Engineer: The target is the tRNA threonylcarbamoyladenosine biosynthesis protein TsaE from a Planctomycetaceae bacterium.

Target sequence: MPTLPSLHYMDMNTNSLTTTLHATSEADTDFIAHRFVECIPNSTTIALTGTLGAGKTRFVQGVAVALGGNASSITSPTFVICNQYPLSQNVFHLDAYRIKDEDEFLELGVDEMYLSDGYTFIEWAEKFERCLPREYIGLTIEIDSETGRTFIFSGTNKYASVLEALTAACPHLAG

Starting minibinder: MSLAEFLEKLIEKLEKGLSDEEEEEMEEELEERFGSGFDPYDFEHMLGNPDEFKKELRKVIKRLRK

Folding the sequences together gives this model.
């Protein structure tokens, strides 16, 4: 434990980094998902945000395909609460919207998911922020047009080099 | 109908309430409009939390009209 209760504690919320990628098609979304998987460490949690039609499940499908999965078997977890896809790396996709409290959320086994060799996507993650890992990637997907989507990735210190690598891997989509 | 006009009508329907038939029709329209970007469970979230979704949809409409 650091004994210096100083600048380090005050810096934890000010070292967020953000990268923005612009997709104009589903092929661009698939490309971003593939590059994302190549850039992130094996044990990564993603807080996933986007309104109806933004493409949250499509992005998770892209991740699953990058890991050797079948896109047609990937569905939203809203009624199921948590889907697990056993791929070359496990993919967990949770929706916290209907979970009553922190005890119920933790009973899903999220701590084991966070420590696993896999990727944990959580919708409505802000509802149980104290139950999230200390560091995670935020992804917001916004609708720009009929086919256009903006992917906004954010992360803290640990993920700074990850987000820089992602931007470099998608130079034609950066902006 | 533009996506912005579509979303404006969706907001209006959320404010007035949808019959079961209107919900089914709207779900079909959303599937047609968004294709692979549409998840029927997002529609159920919208119906269960209309104030938050209307807020988000208004942001989208503002972007589309720029």
């Amino acid at each position: 434990m650091p004994t210096l209760p100083s600048l380090h504690y005050m810096d934890m919320n000010t070292n967020s980094l953000t990268t923005t990628l612009h997709a104009t098609s589903e092929a661009d979304t698939d490309f971003i998902a593939h590059r994302f998987v190549e850039c992130i460490p094996n044990s990564t949690t993603i807080a996933l945000t986007g309104t109806l039609g933004a493409g949250k499940t499509r992005f998770v499908q892209g991740v699953a395909v990058a890991l050797g999965g079948n896109a047609s078997s990937i569905t939203s977890p809203t009624f199921v609460i948590c889907n697990q896809y056993p791929l070359s790396q496990n993919v967990f996709h949770l929706d916290a919207y209907r979970i009553k409290d922190e005890d119920e959320f933790l009973e899903l086994g999220v701590d084991e998911m966070y420590l696993s060799d896999g990727y944990t996507f959580i919708e409505w993650a802000e509802k149980f922020e104290r139950c999230l890992p200390r560091e995670y990637i935020g992804l917001t997907i916004e609708i720009d047009s009929e086919t256009g989507r903006t992917f906004i990735f954010s992360g803290t210190n640990k993920y700074a080099s990850v987000l820089e690598a992602l931007t470099a891997a998608c130079p034609h989509l950066a902006g | 109908m533009s996506l912005a006009e579509f979303l404006e009508k969706l907001i209006e329907k959320l404010e007035k309430g949808l019959s079961d038939e209107e919900e089914e029709e709207m779900e079909e329209e959303l599937e047609e409009r968004f294709g692979s970007g549409f998840d029927p469970y997002d529609f159920e979230h919208m119906l269960g939390n209309p104030d938050e979704f209307k807020k988000e949809l208004r942001k989208v409409i503002k972007r589309l009209r720029k």

Analyst: All structures and effects discussed here are model predictions, untested by experiment.

Engineer: The first step puts E44V and M46L into the binder's helix 3. What happens?

Analyst: Computed binding hardly moves, so the starting design remains the current lead. V44 and L46 turn glancing contacts into packing against the target's F79 and L52, respectively. However, the binder shifts, and its D42 loses a salt bridge to target K56, so gains and losses may cancel.

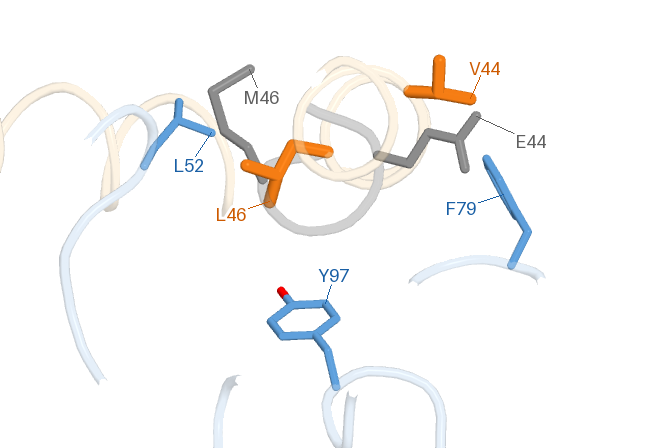
E44V and M46L near target L52, F79 and Y97, with old side chains gray, new ones orange and target residues blue. Dashes in these pictures mark polar contacts in a single prediction; the text goes by what most predictions agree on, which may be fewer bonds.

Engineer: What about H45D in helix 3 with L64R in helix 4?

Analyst: Predicted affinity falls sharply, and both are dropped. Binder H45 originally hydrogen-bonds to target D95 and rests against Y97 and W124, while binder L64 meets target S145. The variant cannot be placed reliably, so repulsion between the new aspartate and target D95 is only a possibility.

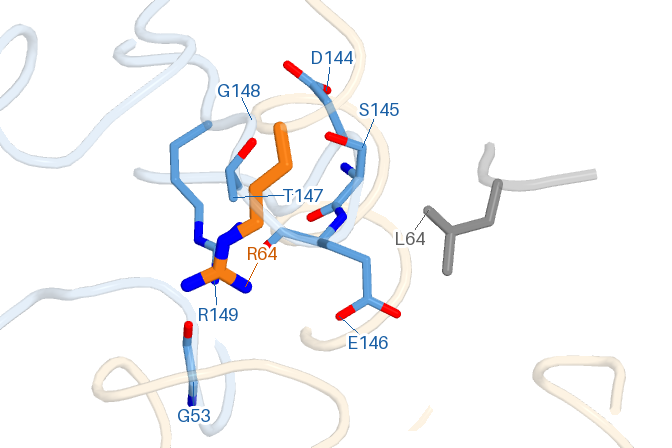
L64R near target D144, S145 and E146, with the variant overlaid on the earlier design's position.

Engineer: And D42E in helix 3, N49H in the following loop and E56D in helix 4?

Analyst: Computed binding goes up, making this the current lead. E42 keeps the salt bridge to target K56, while H49 and D56 settle against target Y97 and T51, which their predecessors only graze. Binder R63 also gains links to target D144 and T150. The histidine ring plausibly suits its aromatic neighbour, but no single replacement can take the credit.

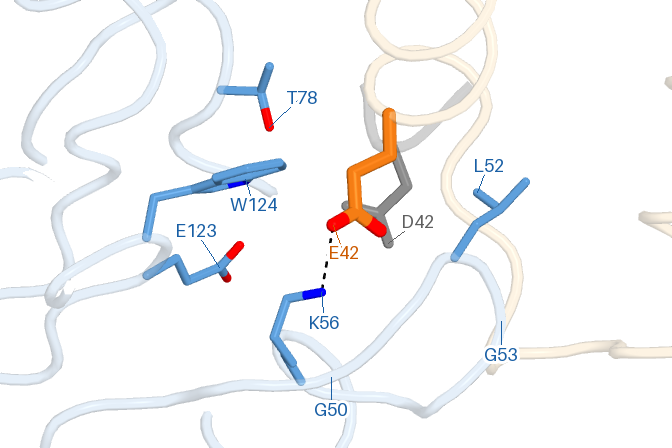
D42E among target L52, G53, K56 and E123.

Engineer: On that design, how do F34Y in helix 2, H45S and L64T fare?

Analyst: They are predicted to be severely damaging and are discarded. In the current lead, F34 lies against target G53 and I143, H45 lies against target Y97 and W124, and L64 makes little contact. Losing the histidine ring or adding a hydroxyl at 34 could hurt, but there is no dependable structure to judge by.

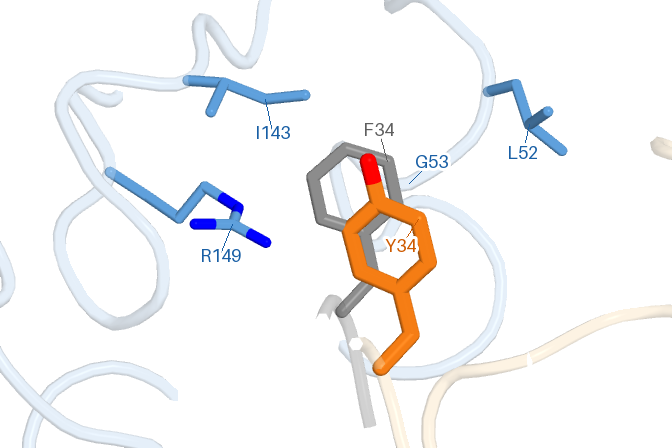
F34Y near target L52, G53 and I143, with the variant superimposed on the earlier design.

Engineer: What follows from M1E at the N-terminus, F34L, and R63K in helix 4?

Analyst: The set is predicted to be tolerated, though it isn't kept. Position 1 has no lasting target contact, and K63 preserves the salt bridges to target E142 and D144. L34 only brushes the surface that phenylalanine covers, so the ring appears dispensable in this combination.

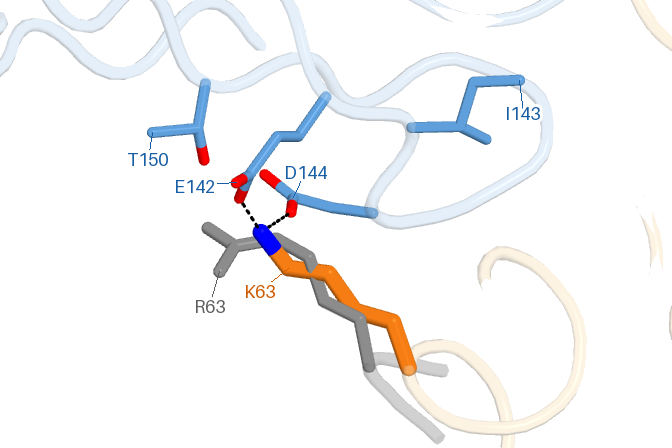
R63K beside target E142, D144 and T150.

Engineer: How about L30Q in helix 2, S36D in the loop after it and F53V in helix 4?

Analyst: The modelled interaction gets weaker, so the current lead stands. D36 gains a salt bridge to target R58, but exchanges a hydrogen bond to target E26 for a like-charge encounter. The smaller V53 no longer reaches target L52, and binder F38 and F43 lose their packing there too. Either repulsion or lost hydrophobic cover could be responsible.

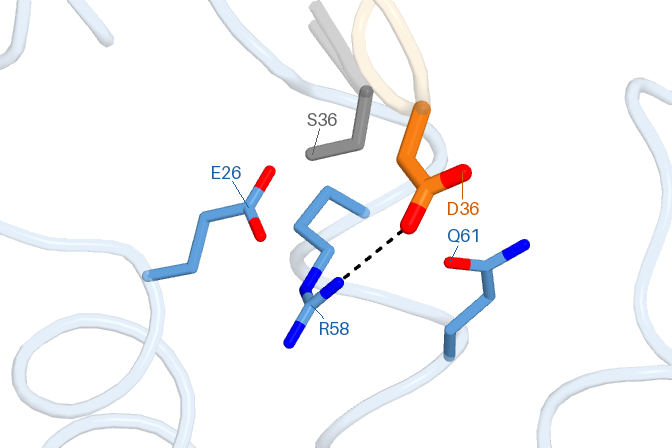
S36D with target E26, R58 and Q61.

Engineer: What do G37Y, in that same loop, and G48E, in helix 3, do?

Analyst: Predicted affinity rises greatly, and this becomes the current lead. Where glycine scarcely meets the target, Y37 nestles among its E26, T29, G55, R58, T147 and R149, hydrogen-bonding to T29 and the S25 backbone. Binder E48 adds a salt bridge to target R98. Tyrosine seems to fill a vacant site that suits a ring with a polar tip, although the two contributions aren't separated.

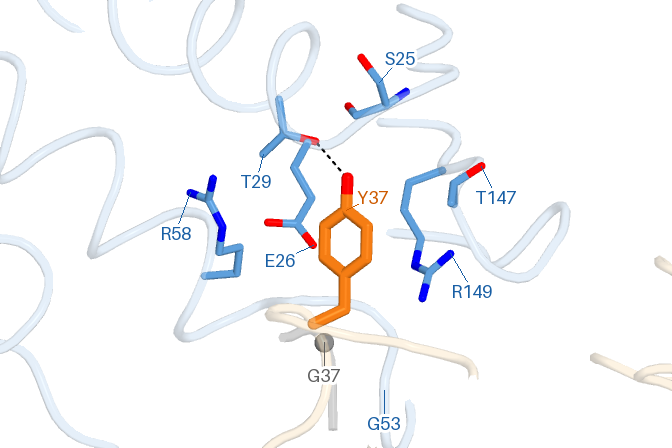
G37Y amid target S25, E26, T29, R58, T147 and R149.

Engineer: From there, what about L3F in helix 1, with Y41L and M46E in helix 3?

Analyst: Computed binding goes down, and none is retained. All three keep their target neighbours, and L41 adds target F79. But E46 puts a charge against the target's hydrophobic L52, and binder Y37 loses packing with target T29 and T147. Either might explain the decline.

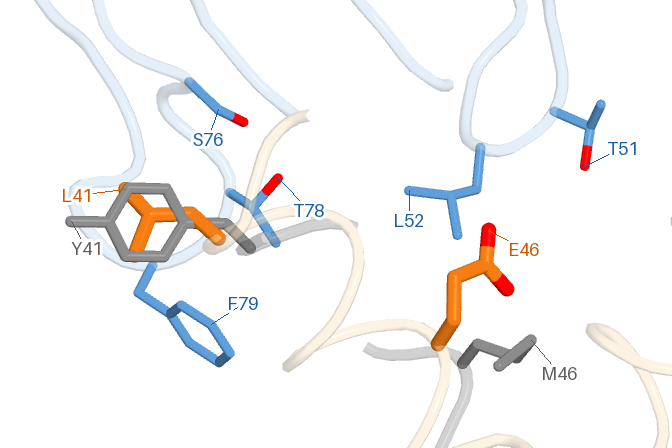
Y41L and M46E near target L52, S76 and F79.

Engineer: And Y41N together with K62A in helix 4?

Analyst: Predicted affinity holds level, leaving the current lead in place. N41 gives up the contact with target S76, and position 62 engages the target in neither form. The binder's ring at 41 apparently contributes little.

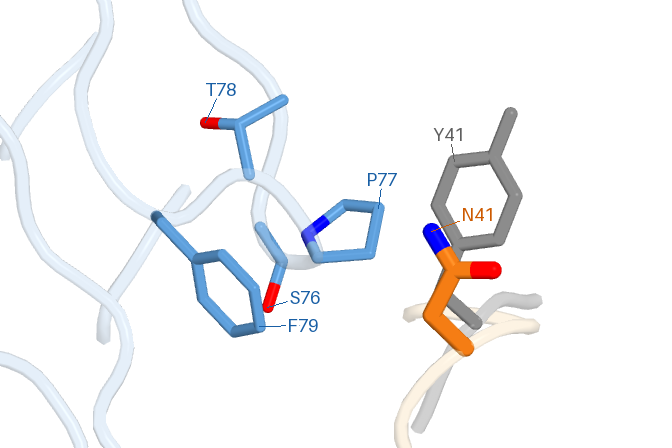
Y41N beside target S76, T78 and F79.

Engineer: This step pairs H45R with K59R in helix 4. What is the result?

Analyst: The modelled interaction is about as strong as before, and the pair isn't adopted. R45 still lies against target Y97, adding contact with T78 and a salt bridge to D95, while binder E42 loses its hydrogen bond to the target's G53 backbone. R59 has no steady partner. Arginine seems a workable substitute for histidine near this acidic patch.

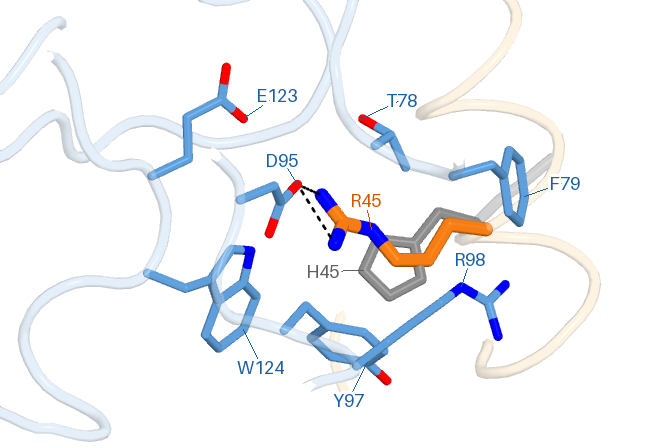
H45R among target T78, D95 and Y97.

Engineer: What about F43K in helix 3 plus H49W?

Analyst: Computed binding goes down steeply, so both are rejected. W49 stays against target Y97 but lacks histidine's hydrogen bond, and K43 loses a faint contact with target L52. These modest changes don't fully explain so large a drop. Lysine might also disturb the binder's own hydrophobic packing.

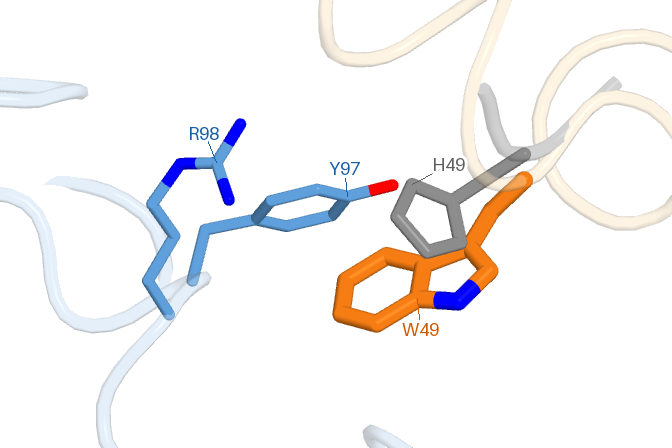
H49W next to target Y97 and R98.

Engineer: How does R33K in helix 2 fare alongside Y41G?

Analyst: The pair is predicted to be damaging and is left behind. K33 keeps the salt bridge to target E146 but loses arginine's packing, and G41 only skims target S76. Binder Y37 also loses its hold on target T29. Glycine may loosen helix 3, or R33 may help position the nearby loop.

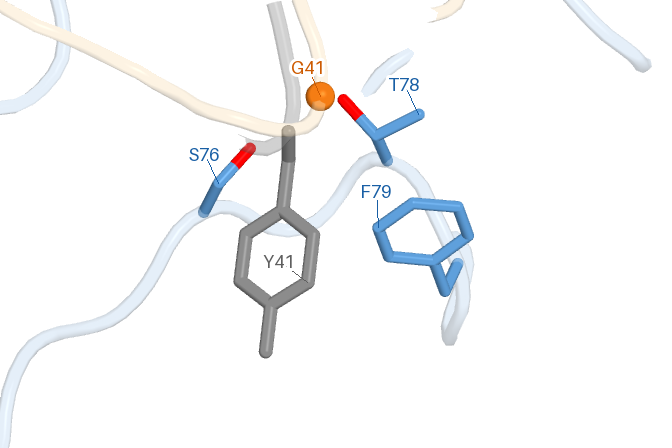
Y41G near target S76, T78 and F79.

Engineer: And E52F with D56Y, both in helix 4?

Analyst: Predicted affinity falls, and the current lead is unchanged. F52 gains packing against target W124 but sacrifices the hydrogen bond to target Y97. Y56 meets target T51, as aspartate already does. The extra aromatic surface apparently fails to make up for the polar groups removed.

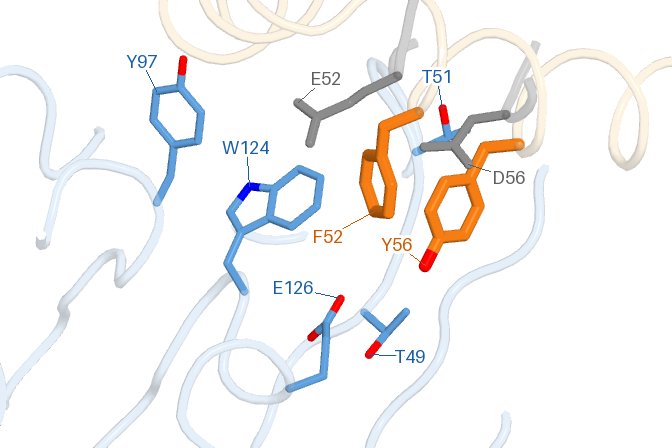
D56Y and E52F with target T51, Y97 and W124.

Engineer: What happens with G35F, in the loop after helix 2, and E52V?

Analyst: The modelled interaction gets weaker, so neither carries forward. F35 merely grazes target E26, as glycine does, and V52 cannot hydrogen-bond to target Y97. Both steps that remove E52 lose that bond, which suggests it matters, though neither isolates it.

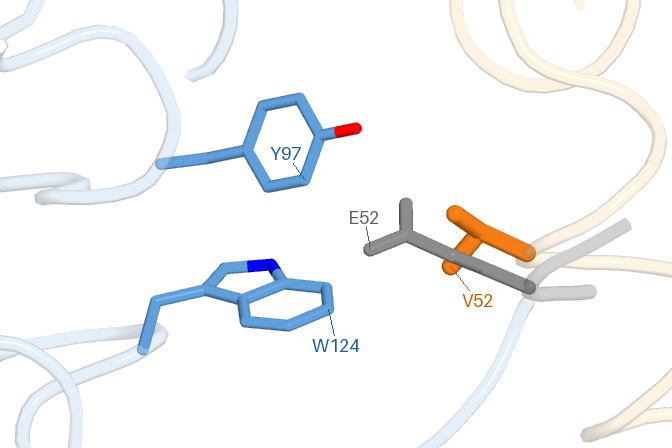
E52V beside target Y97 and W124.

Engineer: How about R33N combined with F34Y?

Analyst: Predicted affinity falls a long way, and both are set aside. N33 loses the salt bridge and packing with target E146. Y34 gains a hydrogen bond to the target's L52 backbone, yet binder S36 loses its backbone bond to target E26, and binder Y37 parts from target T29. The same loop contacts disappear in the step containing R33K, hinting that arginine supports them.

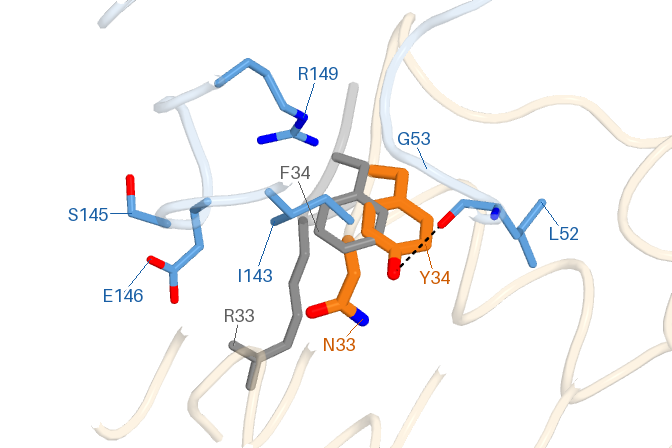
F34Y and R33N near target L52, G53, I143 and E146.

Engineer: What do Y41N, K59R and the helix 4 replacement V60T do together?

Analyst: Computed binding is essentially unchanged, and the current lead stays. N41 touches target S76 and F79 here, R59 remains unengaged, and T60 has less contact with target I143 than valine does. These positions seem to allow some variation.

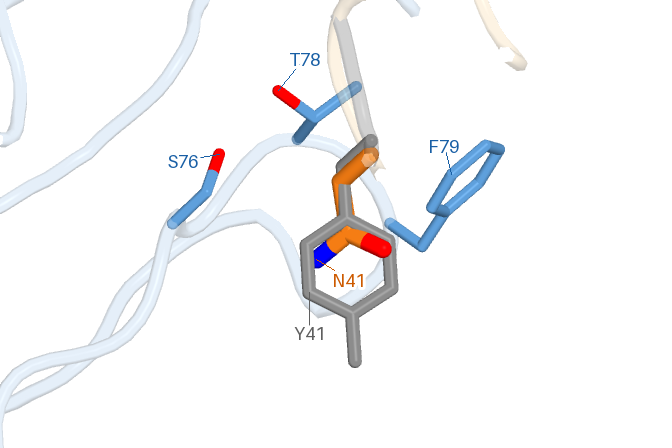
Y41N with target S76, T78 and F79.

Engineer: Which design comes out best overall?

Analyst: The one carrying G37Y, D42E, G48E, N49H and E56D, whose predicted binding is far stronger than that of the starting design.

Final sequence: MSLAEFLEKLIEKLEKGLSDEEEEEMEEELEERFGSYFDPYEFEHMLEHPDEFKKDLRKVIKRLRK

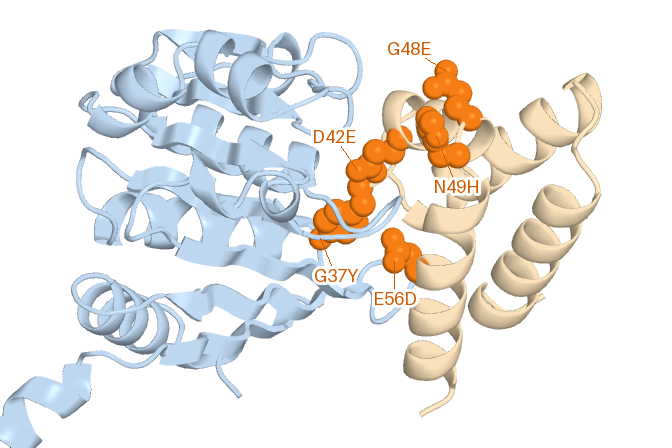
The final complex, with the target pale blue, the binder pale orange and side chains that differ from the start as orange spheres.

Engineer: So what does this target want from a binder?

Analyst: The predictions favor tyrosine at binder position 37, filling the site around target T29 and R58, together with glutamate at 48 facing target R98. Around target Y97, they favor hydrogen-bonding partners, namely binder H49 and E52, with histidine or arginine at 45. The best design also pairs its R33 with target E146, its E42 with target K56, and a positive residue at 63 with target D144. Hydrophobic binder side chains at 34, 46 and 53 cover the target's L52, G53 and I143, while binder positions 1, 59 and 62 look permissive and 41 accepts asparagine.

The predictions disfavor combinations that put acids at binder positions 36, 45 or 46, tyrosine at 34, glycine at 41, lysine at 43 or serine at 45, or that remove R33, H49 or E52. Every step changes several residues, so these individual preferences remain inferences.